# Nanobody edits against a glutaredoxin domain-containing protein

The target is a glutaredoxin domain-containing protein from Bacillaceae.

Target sequence: MKPILYTIDGCVECFQVRRHLLTANIEFREKNLLKDRKSATEVFTLVGEVIAPVFVDGEKIVKGLDICHL

Starting nanobody, numbered sequentially along the chain: EVQLVESGGGLVKPGGSLRLSCAASGFTFSDYLMAWFRQAPGKEREFVSAIFEDGDTDYADSVKGRFTISRDNAKNSLYLQMNSLRAEDTAVYYCAAARILPYSQRGEEKTTYWGQGTLVTVSS

In silico complex, binder last:
Amino acid sequence: MKPILYTIDGCVECFQVRRHLLTANIEFREKNLLKDRKSATEVFTLVGEVIAPVFVDGEKIVKGLDICHL
Amino acid sequence: EVQLVESGGGLVKPGGSLRLSCAASGFTFSDYLMAWFRQAPGKEREFVSAIFEDGDTDYADSVKGRFTISRDNAKNSLYLQMNSLRAEDTAVYYCAAARILPYSQRGEEKTTYWGQGTLVTVSS
């Protein structure tokens, strides 16, 4: 299964991590928390907050600009 | 001071019904996504249902058709009507409130609040 990047519109950090993942050739699906109600409740379940960006690869969860270290 | 106080839990036989309430104070209730989570002994906390600021709802597959979430913004209250209860529904039920934020903005703002829970036991 491809990793998932959870994002919100107008998020500078989301833009930054997206560019990093593309440059590092890391494949991912993107889900927008403001456009997809299920993705918002998925993040709430996974991390206890509704925040972005969040990167999920199996059991690995990385938040915020830490994603740029992948 | 933010408070989320759950009530309405108790002991009920399989097939029965309960209505949970969550009274909220200390924040602008109408601006928040409201949710119910539950945790059975020895298990991870799991999502039950959410109701968004605009009234849209989401349900875990295991409760669809049996549970109904609602909110009353005038009373700052969240509800969960639970019908056709099963033994598997036994858990502590938690009320939660959240706002959607960029990760960098979460540090100094409390964007997520949790109640202390109310116990629901479904047993013969």

All structures and binding outcomes described here are computed, not measured.

## 1. D56Y/I100R

What is the verdict on D56Y/I100R, with the starting nanobody as the parent?

Prediction: Unfavourable, with weaker binding expected, so the parent stays. In CDR2, D56 forms a salt bridge with target R37, whereas tyrosine only packs against it. In CDR3, I100 lies against target L33, L34 and V50. Arginine keeps the L34 and V50 contacts and hydrogen-bonds to the target L33 backbone. The lost charge pair or the new charge beside a hydrophobic patch could be responsible.

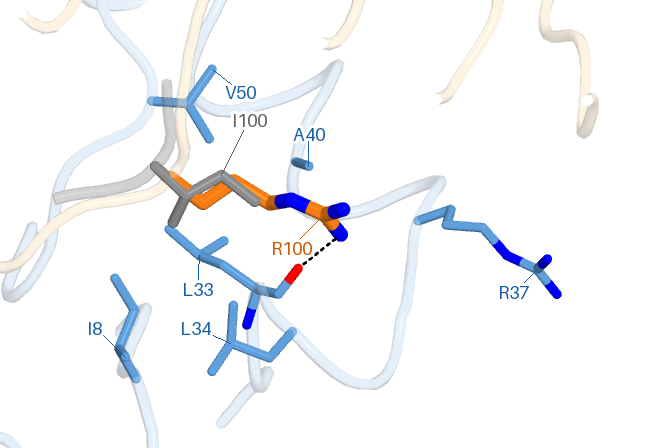
I100R near target L33, L34 and V50, with the old side chain grey, the new one orange and target residues blue. Throughout, dashed lines are the polar contacts of just the one model drawn; the text goes by what most predictions agree on, which may be fewer bonds.

## 2. A35V/P102G/Y103F

Does the A35V/P102G/Y103F variant hold the target more tightly?

Prediction: Seemingly not; its modelled grip loosens, and the edits are dropped. V35 in CDR1 still meets target F44, and F103 in CDR3 keeps the tyrosine's contacts. However, glycine gives up most of P102's packing against target I8, and binder L33 loses contact with target F44. Reduced packing and a more flexible loop are plausible causes.

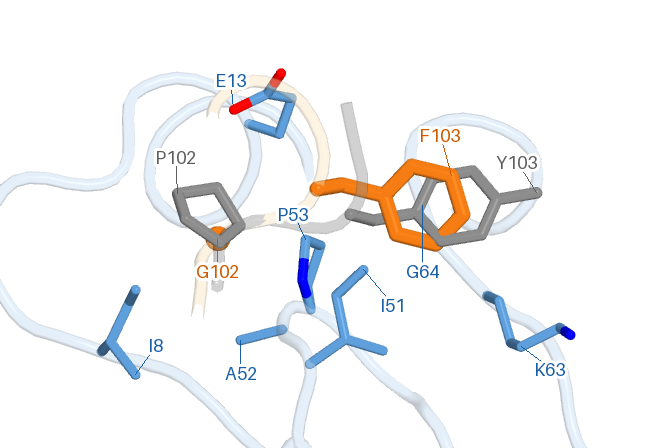
Y103F and P102G beside target I8, I51, A52, K63 and G64.

## 3. A35F/I100G/P102L

Does A35F/I100G/P102L favour or disfavour binding?

Prediction: It strongly disfavours computed binding, and the parent stands. In the parent, A35 touches target F44, I100 covers the patch around target L34, and P102 meets target I8. The variant cannot be placed reliably, so its contacts are unknown. Phenylalanine may crowd target F44, while glycine removes a hydrophobic anchor.

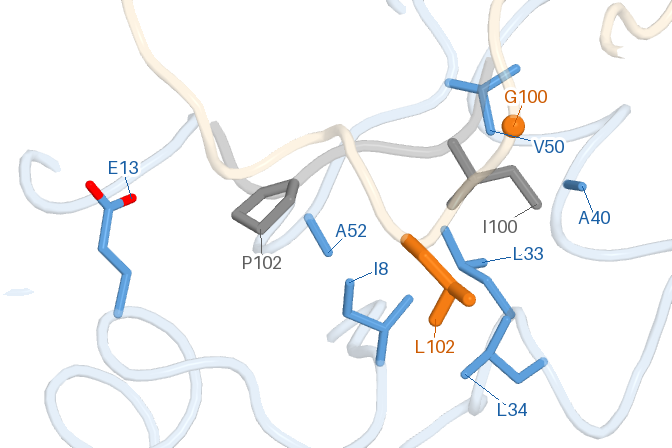
I100G and P102L with target I8, L33, L34 and V50.

## 4. D56Q/Y59E/A96W

How does D56Q/Y59E/A96W fare?

Prediction: Very unfavourably, with much weaker binding expected, so it is discarded. No dependable bound arrangement emerges. Glutamine cannot reproduce D56's salt bridge to target R37, and tryptophan may be too large where A96, in CDR3, sits against target F44. Y59, in CDR2, only grazes target K38 in the parent.

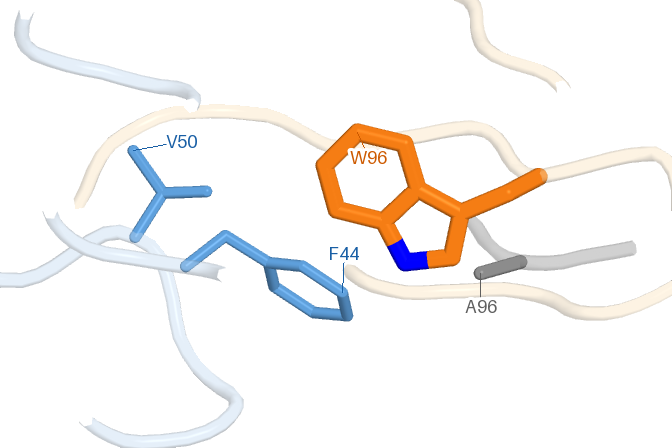
A96W with target F44 and V50.

## 5. A50T/I100F

Does the A50T/I100F variant grip the target more firmly?

Prediction: Seemingly not; its computed grip is far looser, and the parent remains. Binder position 50, in CDR2, only brushes target T41 before and after. F100 keeps target L33 and V50 but trades L34 for I8. Meanwhile, binder F52 loses its packing against target A40 and T41, and binder D58 its packing against T41. Either larger side chain may disturb how CDR2 sits on the target helix.

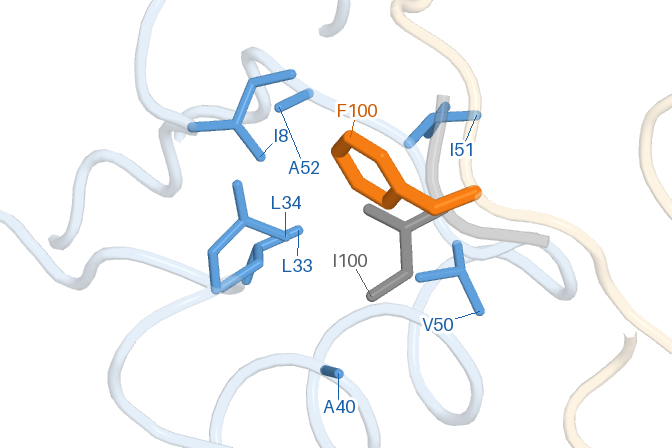
I100F among target I8, L33, L34 and V50.

## 6. P102I/Y103L

Does P102I/Y103L help or hinder binding?

Prediction: It does neither; modelled binding is about the same, and the parent is kept. Binder residue 102 shifts from target I8 to C11. L103 retains packing against target I51 and K63 and the backbone hydrogen bond to A52, but loses G64. Binder R106 also stops packing against target E49 and I51. This stretch of CDR3 appears to tolerate some rearrangement.

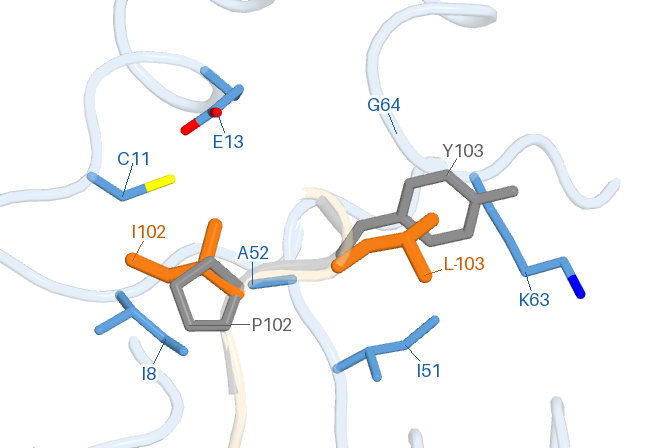
Y103L and P102I near target I8, C11, I51 and K63.

## 7. Y32R/R106T

What is the verdict on Y32R/R106T?

Prediction: Favourable; computed binding improves, and this variant becomes the parent. Binder position 32, in CDR1, has no lasting target contact with either side chain. In CDR3, R106 packs against target E49 and I51 and forms a salt bridge with E49, while threonine hardly reaches them. Framework W114 gains contact with target G48. The shorter side chain may let the binder settle differently, but the contacts do not clearly explain the gain.

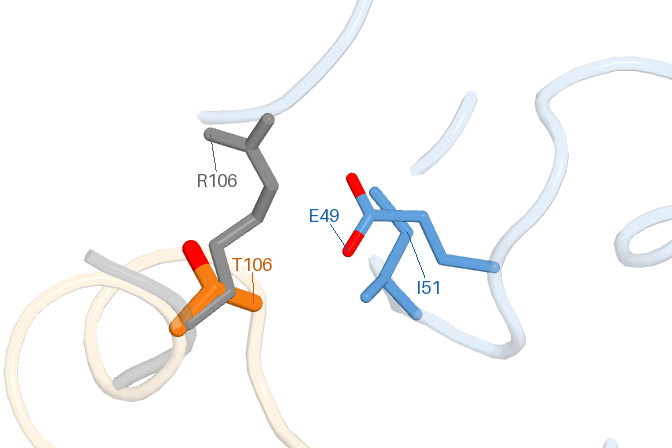
R106T beside target E49 and I51.

## 8. F52E/A96Y/T111R

Does the F52E/A96Y/T111R variant hold on more tightly?

Prediction: Seemingly not; its expected hold is far weaker, and it is set aside. In the parent, F52 rests on target R37, A40 and T41, A96 meets target F44, and T111 in CDR3 skims target E49. The variant has no trustworthy bound structure. Losing the aromatic face at 52 or crowding at 96 could account for this.

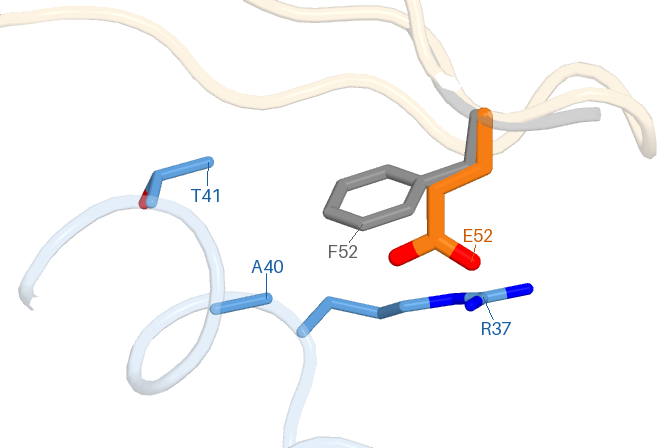
F52E, with the variant laid onto the parent's pose, near target R37, A40 and T41.

## 9. F52D/T112M

Is binding favoured or disfavoured by F52D/T112M?

Prediction: Modelled binding is strongly disfavoured, leaving the parent in place. Again, the new contacts cannot be assigned. Aspartate removes the ring that F52 lays on the target helix, and methionine lengthens a CDR3 side chain already touching target F44. Together with variant 8, this suggests that an acid at 52 is a poor substitute despite nearby target R37, though neither variant isolates it.

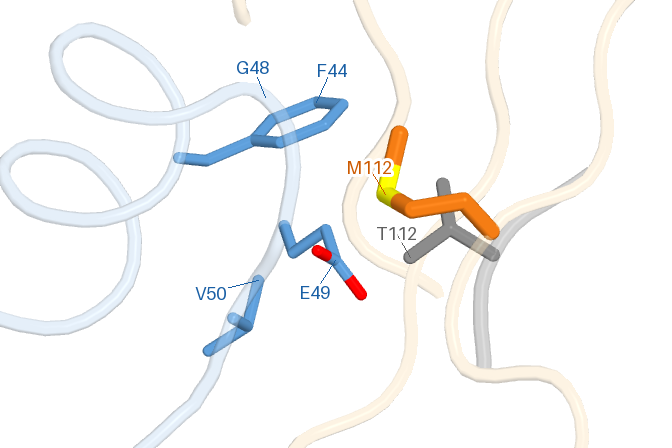
T112M with target F44, G48, E49 and V50.

## 10. I100Y/L101Y/T112K

How does I100Y/L101Y/T112K compare with the parent?

Prediction: Very unfavourably, with far weaker computed binding, so it is not kept. In CDR3, Y100 adds contact with target A40, and Y101 adds target I51 while preserving the backbone hydrogen bonds. However, binder residue 112 moves from target F44 to G48 and E49, and binder W114 loses both F44 and G48. The extra tyrosine contacts may not compensate for uncovering F44.

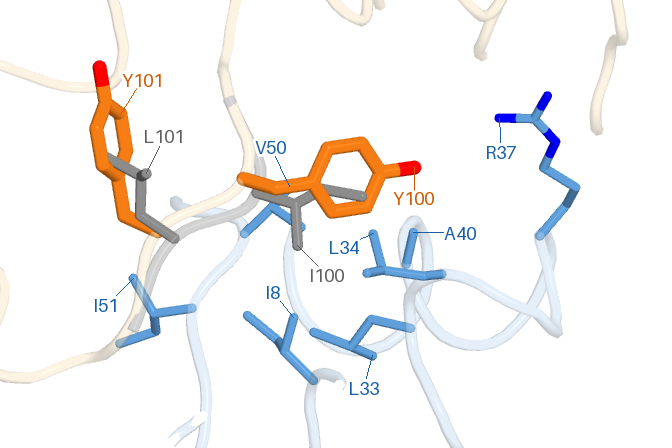
I100Y and L101Y near target L33, L34, A40, V50 and I51.

## 11. F52W/R99Y

Does F52W/R99Y tighten the hold on the target?

Prediction: Seemingly not; the modelled grip stays similar, and the parent continues. W52 keeps target R37 and A40, although neither it nor binder D58 now packs against T41. Binder position 99, in CDR3, remains at the fringe of target V50, and binder W114 gains a hydrogen bond to the target G48 backbone. Another aromatic residue thus seems acceptable at 52.

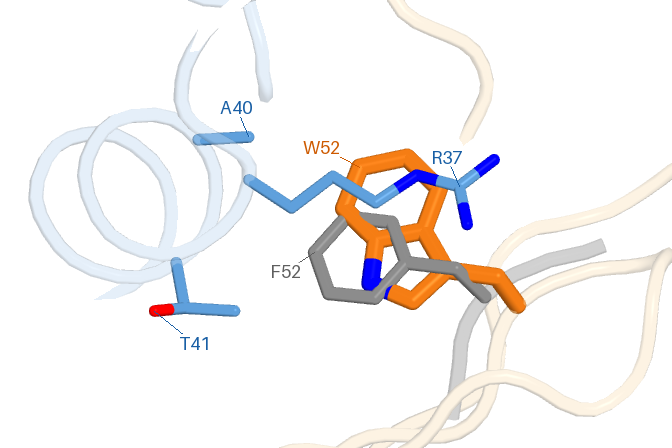
F52W against target R37, A40 and T41.

## 12. L33Y/D54W/D58Q

Does L33Y/D54W/D58Q favour or disfavour binding?

Prediction: It strongly disfavours computed binding and is dropped. In CDR1, Y33 keeps target F44, adds A40 and V50, and hydrogen-bonds to T41. In CDR2, W54 exchanges the salt bridge with target R37 for packing against L34. Q58 keeps the hydrogen bond to target T41 but merely packs against K38, its former salt-bridge partner. Binder A35 also loses target F44, and framework F37 and F47 lose target T45. Lost charge pairing and displaced packing probably outweigh the additions.

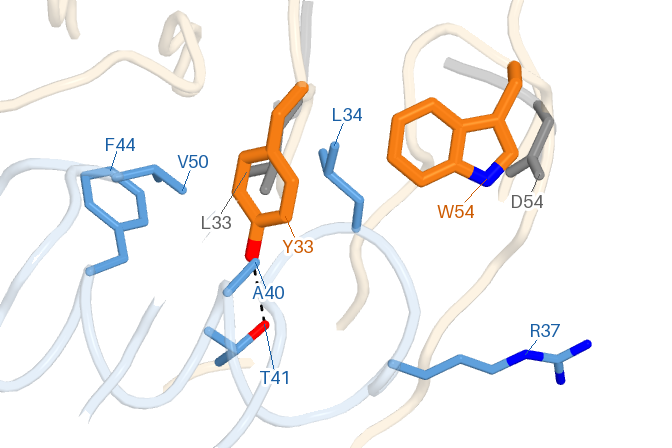
L33Y and D54W with target L34, R37, T41 and F44.

## 13. D31E/L101V/Q105E

What is the verdict on D31E/L101V/Q105E?

Prediction: Favourable; binding is expected to improve, and this becomes the parent. V101 makes the same backbone hydrogen bonds to target V50 and A52 as leucine. Binder positions 31, in CDR1, and 105, in CDR3, have no persistent target contact before or after. Valine's preference for an extended backbone might support the strand-like pairing, but the contacts leave the gain unexplained.

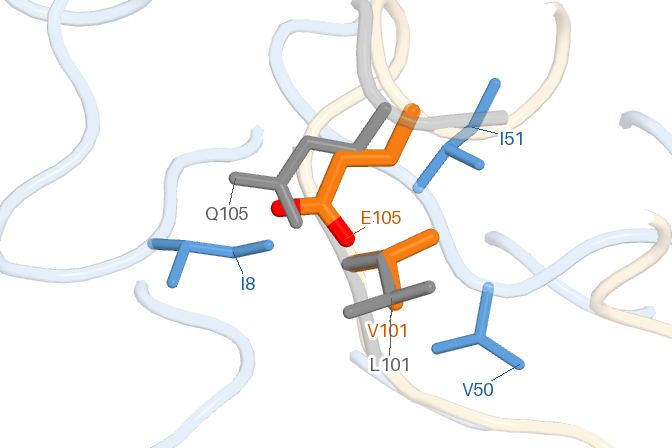
L101V and Q105E with target I8, V50 and I51.

## 14. E53D/P102V/Y103F

Does the E53D/P102V/Y103F variant bind more tightly?

Prediction: Seemingly not; its computed grip loosens, so the parent stays. Binder position 53, in CDR2, only grazes target R37 either way. P102 touches the target just lightly in this parent, whereas valine packs against target C11 and E13. F103 preserves the tyrosine's contacts. No lost contact accounts for the decline.

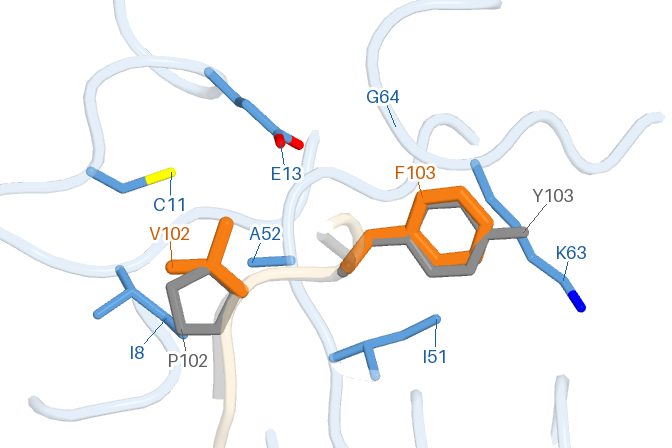
Y103F and P102V beside target C11, E13, I51 and K63.

## 15. P102H/Y103I

Does P102H/Y103I work for or against binding?

Prediction: It works against modelled binding and is not carried forward. H102 packs against target I8 and C11, which proline only brushes, and I103 keeps the tyrosine's contacts while adding packing against target A52. Neighbouring binder S104, however, loses its backbone hydrogen bond to target E13. That polar contact may matter more than the added packing.

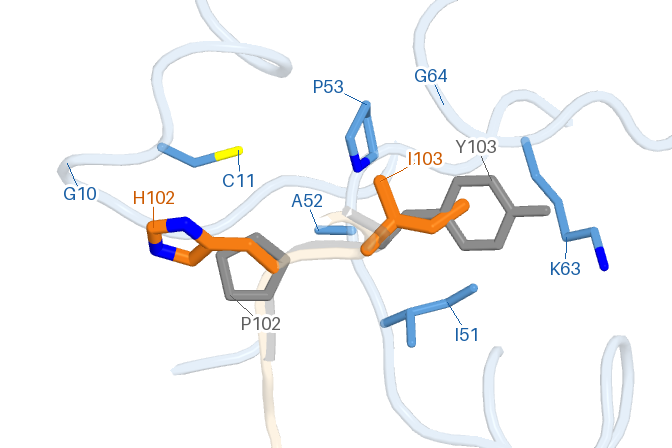
Y103I and P102H near target C11, I51, A52 and K63.

## 16. V101W/S104R

How does V101W/S104R fare?

Prediction: Unfavourably, with weaker binding expected, so the parent is retained. W101 keeps the backbone pairing, but R104 loses serine's hydrogen bonds to target E13 and finds no stable partner. Binder A96 loses target F44, and binder E105 approaches the like-charged target D66. A new hydrogen bond from binder T111 to target E49 apparently does not offset these changes.

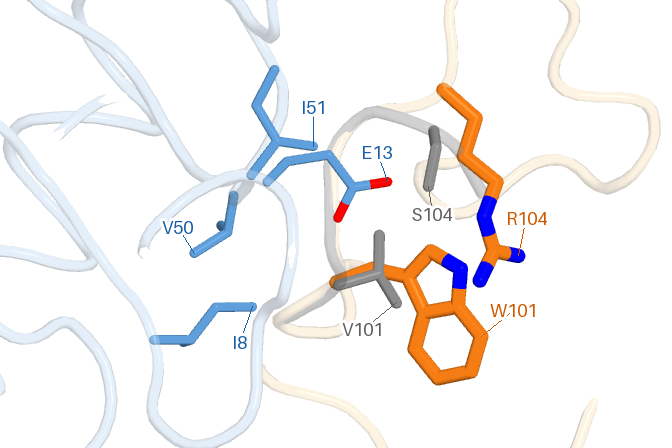
V101W and S104R with target I8, E13, V50 and I51.

## 17. E108K/E109T

Does the E108K/E109T variant hold the target more tightly?

Prediction: Seemingly yes; computed binding improves, and both edits are kept. Neither CDR3 position contacts the target steadily before or after, so direct contacts offer no explanation. Replacing these acids might ease longer-range repulsion from acidic target residues or alter the loop's preferred shape.

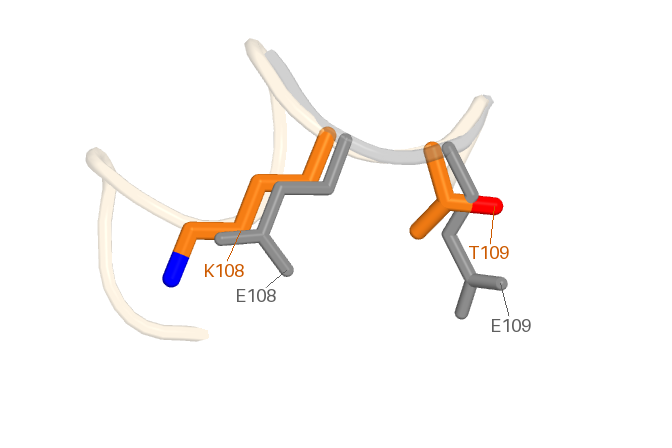
E108K and E109T, with no target residue close enough to be drawn.

## What this target wants from a binder

The best design overall is variant 17: EVQLVESGGGLVKPGGSLRLSCAASGFTFSERLMAWFRQAPGKEREFVSAIFEDGDTDYADSVKGRFTISRDNAKNSLYLQMNSLRAEDTAVYYCAAARIVPYSETGKTKTTYWGQGTLVTVSS

It carries D31E/Y32R/L101V/Q105E/R106T/E108K/E109T and is predicted to bind far better than the starting nanobody, with a confidently modelled interface.

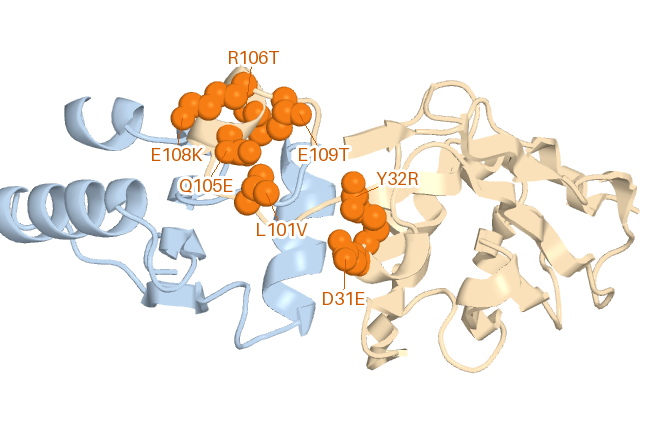
The whole final complex, with the target pale blue, the binder pale orange and side chains that differ from the start as orange spheres.

The predictions favour a close-fitting, largely hydrophobic cradle for target F44, formed by binder L33, A35, F37, A96, A98, T112 and W114. Along the same target helix, framework F47 covers T41 and T45, and binder position 52 suits an aromatic ring. Binder D54, D56 and D58 supply the negative charges that pair with target R37 and K38.

In CDR3, the predictions favour isoleucine at 100 against target I8, L33, L34 and V50. The backbones of binder 101 and 103 pair with target V50 and A52, with compact valine at 101 and tyrosine at 103 in the best design. Leucine at 103 is tolerated alongside P102I. Binder S104 provides a small hydrogen-bonding partner for target E13.

The predictions discourage aromatic bulk at binder 33, 35, 96, 100 and 101, acids at 52, and loss of the CDR2 salt bridges or the hydrogen bonds to target E13. Because every variant combines edits, these lessons about single positions are inferences. Extra contacts alone do not ensure better computed binding. The favoured variants mostly alter peripheral residues while leaving the F44 cradle, the CDR2 charge pairs and the CDR3 backbone pairing intact.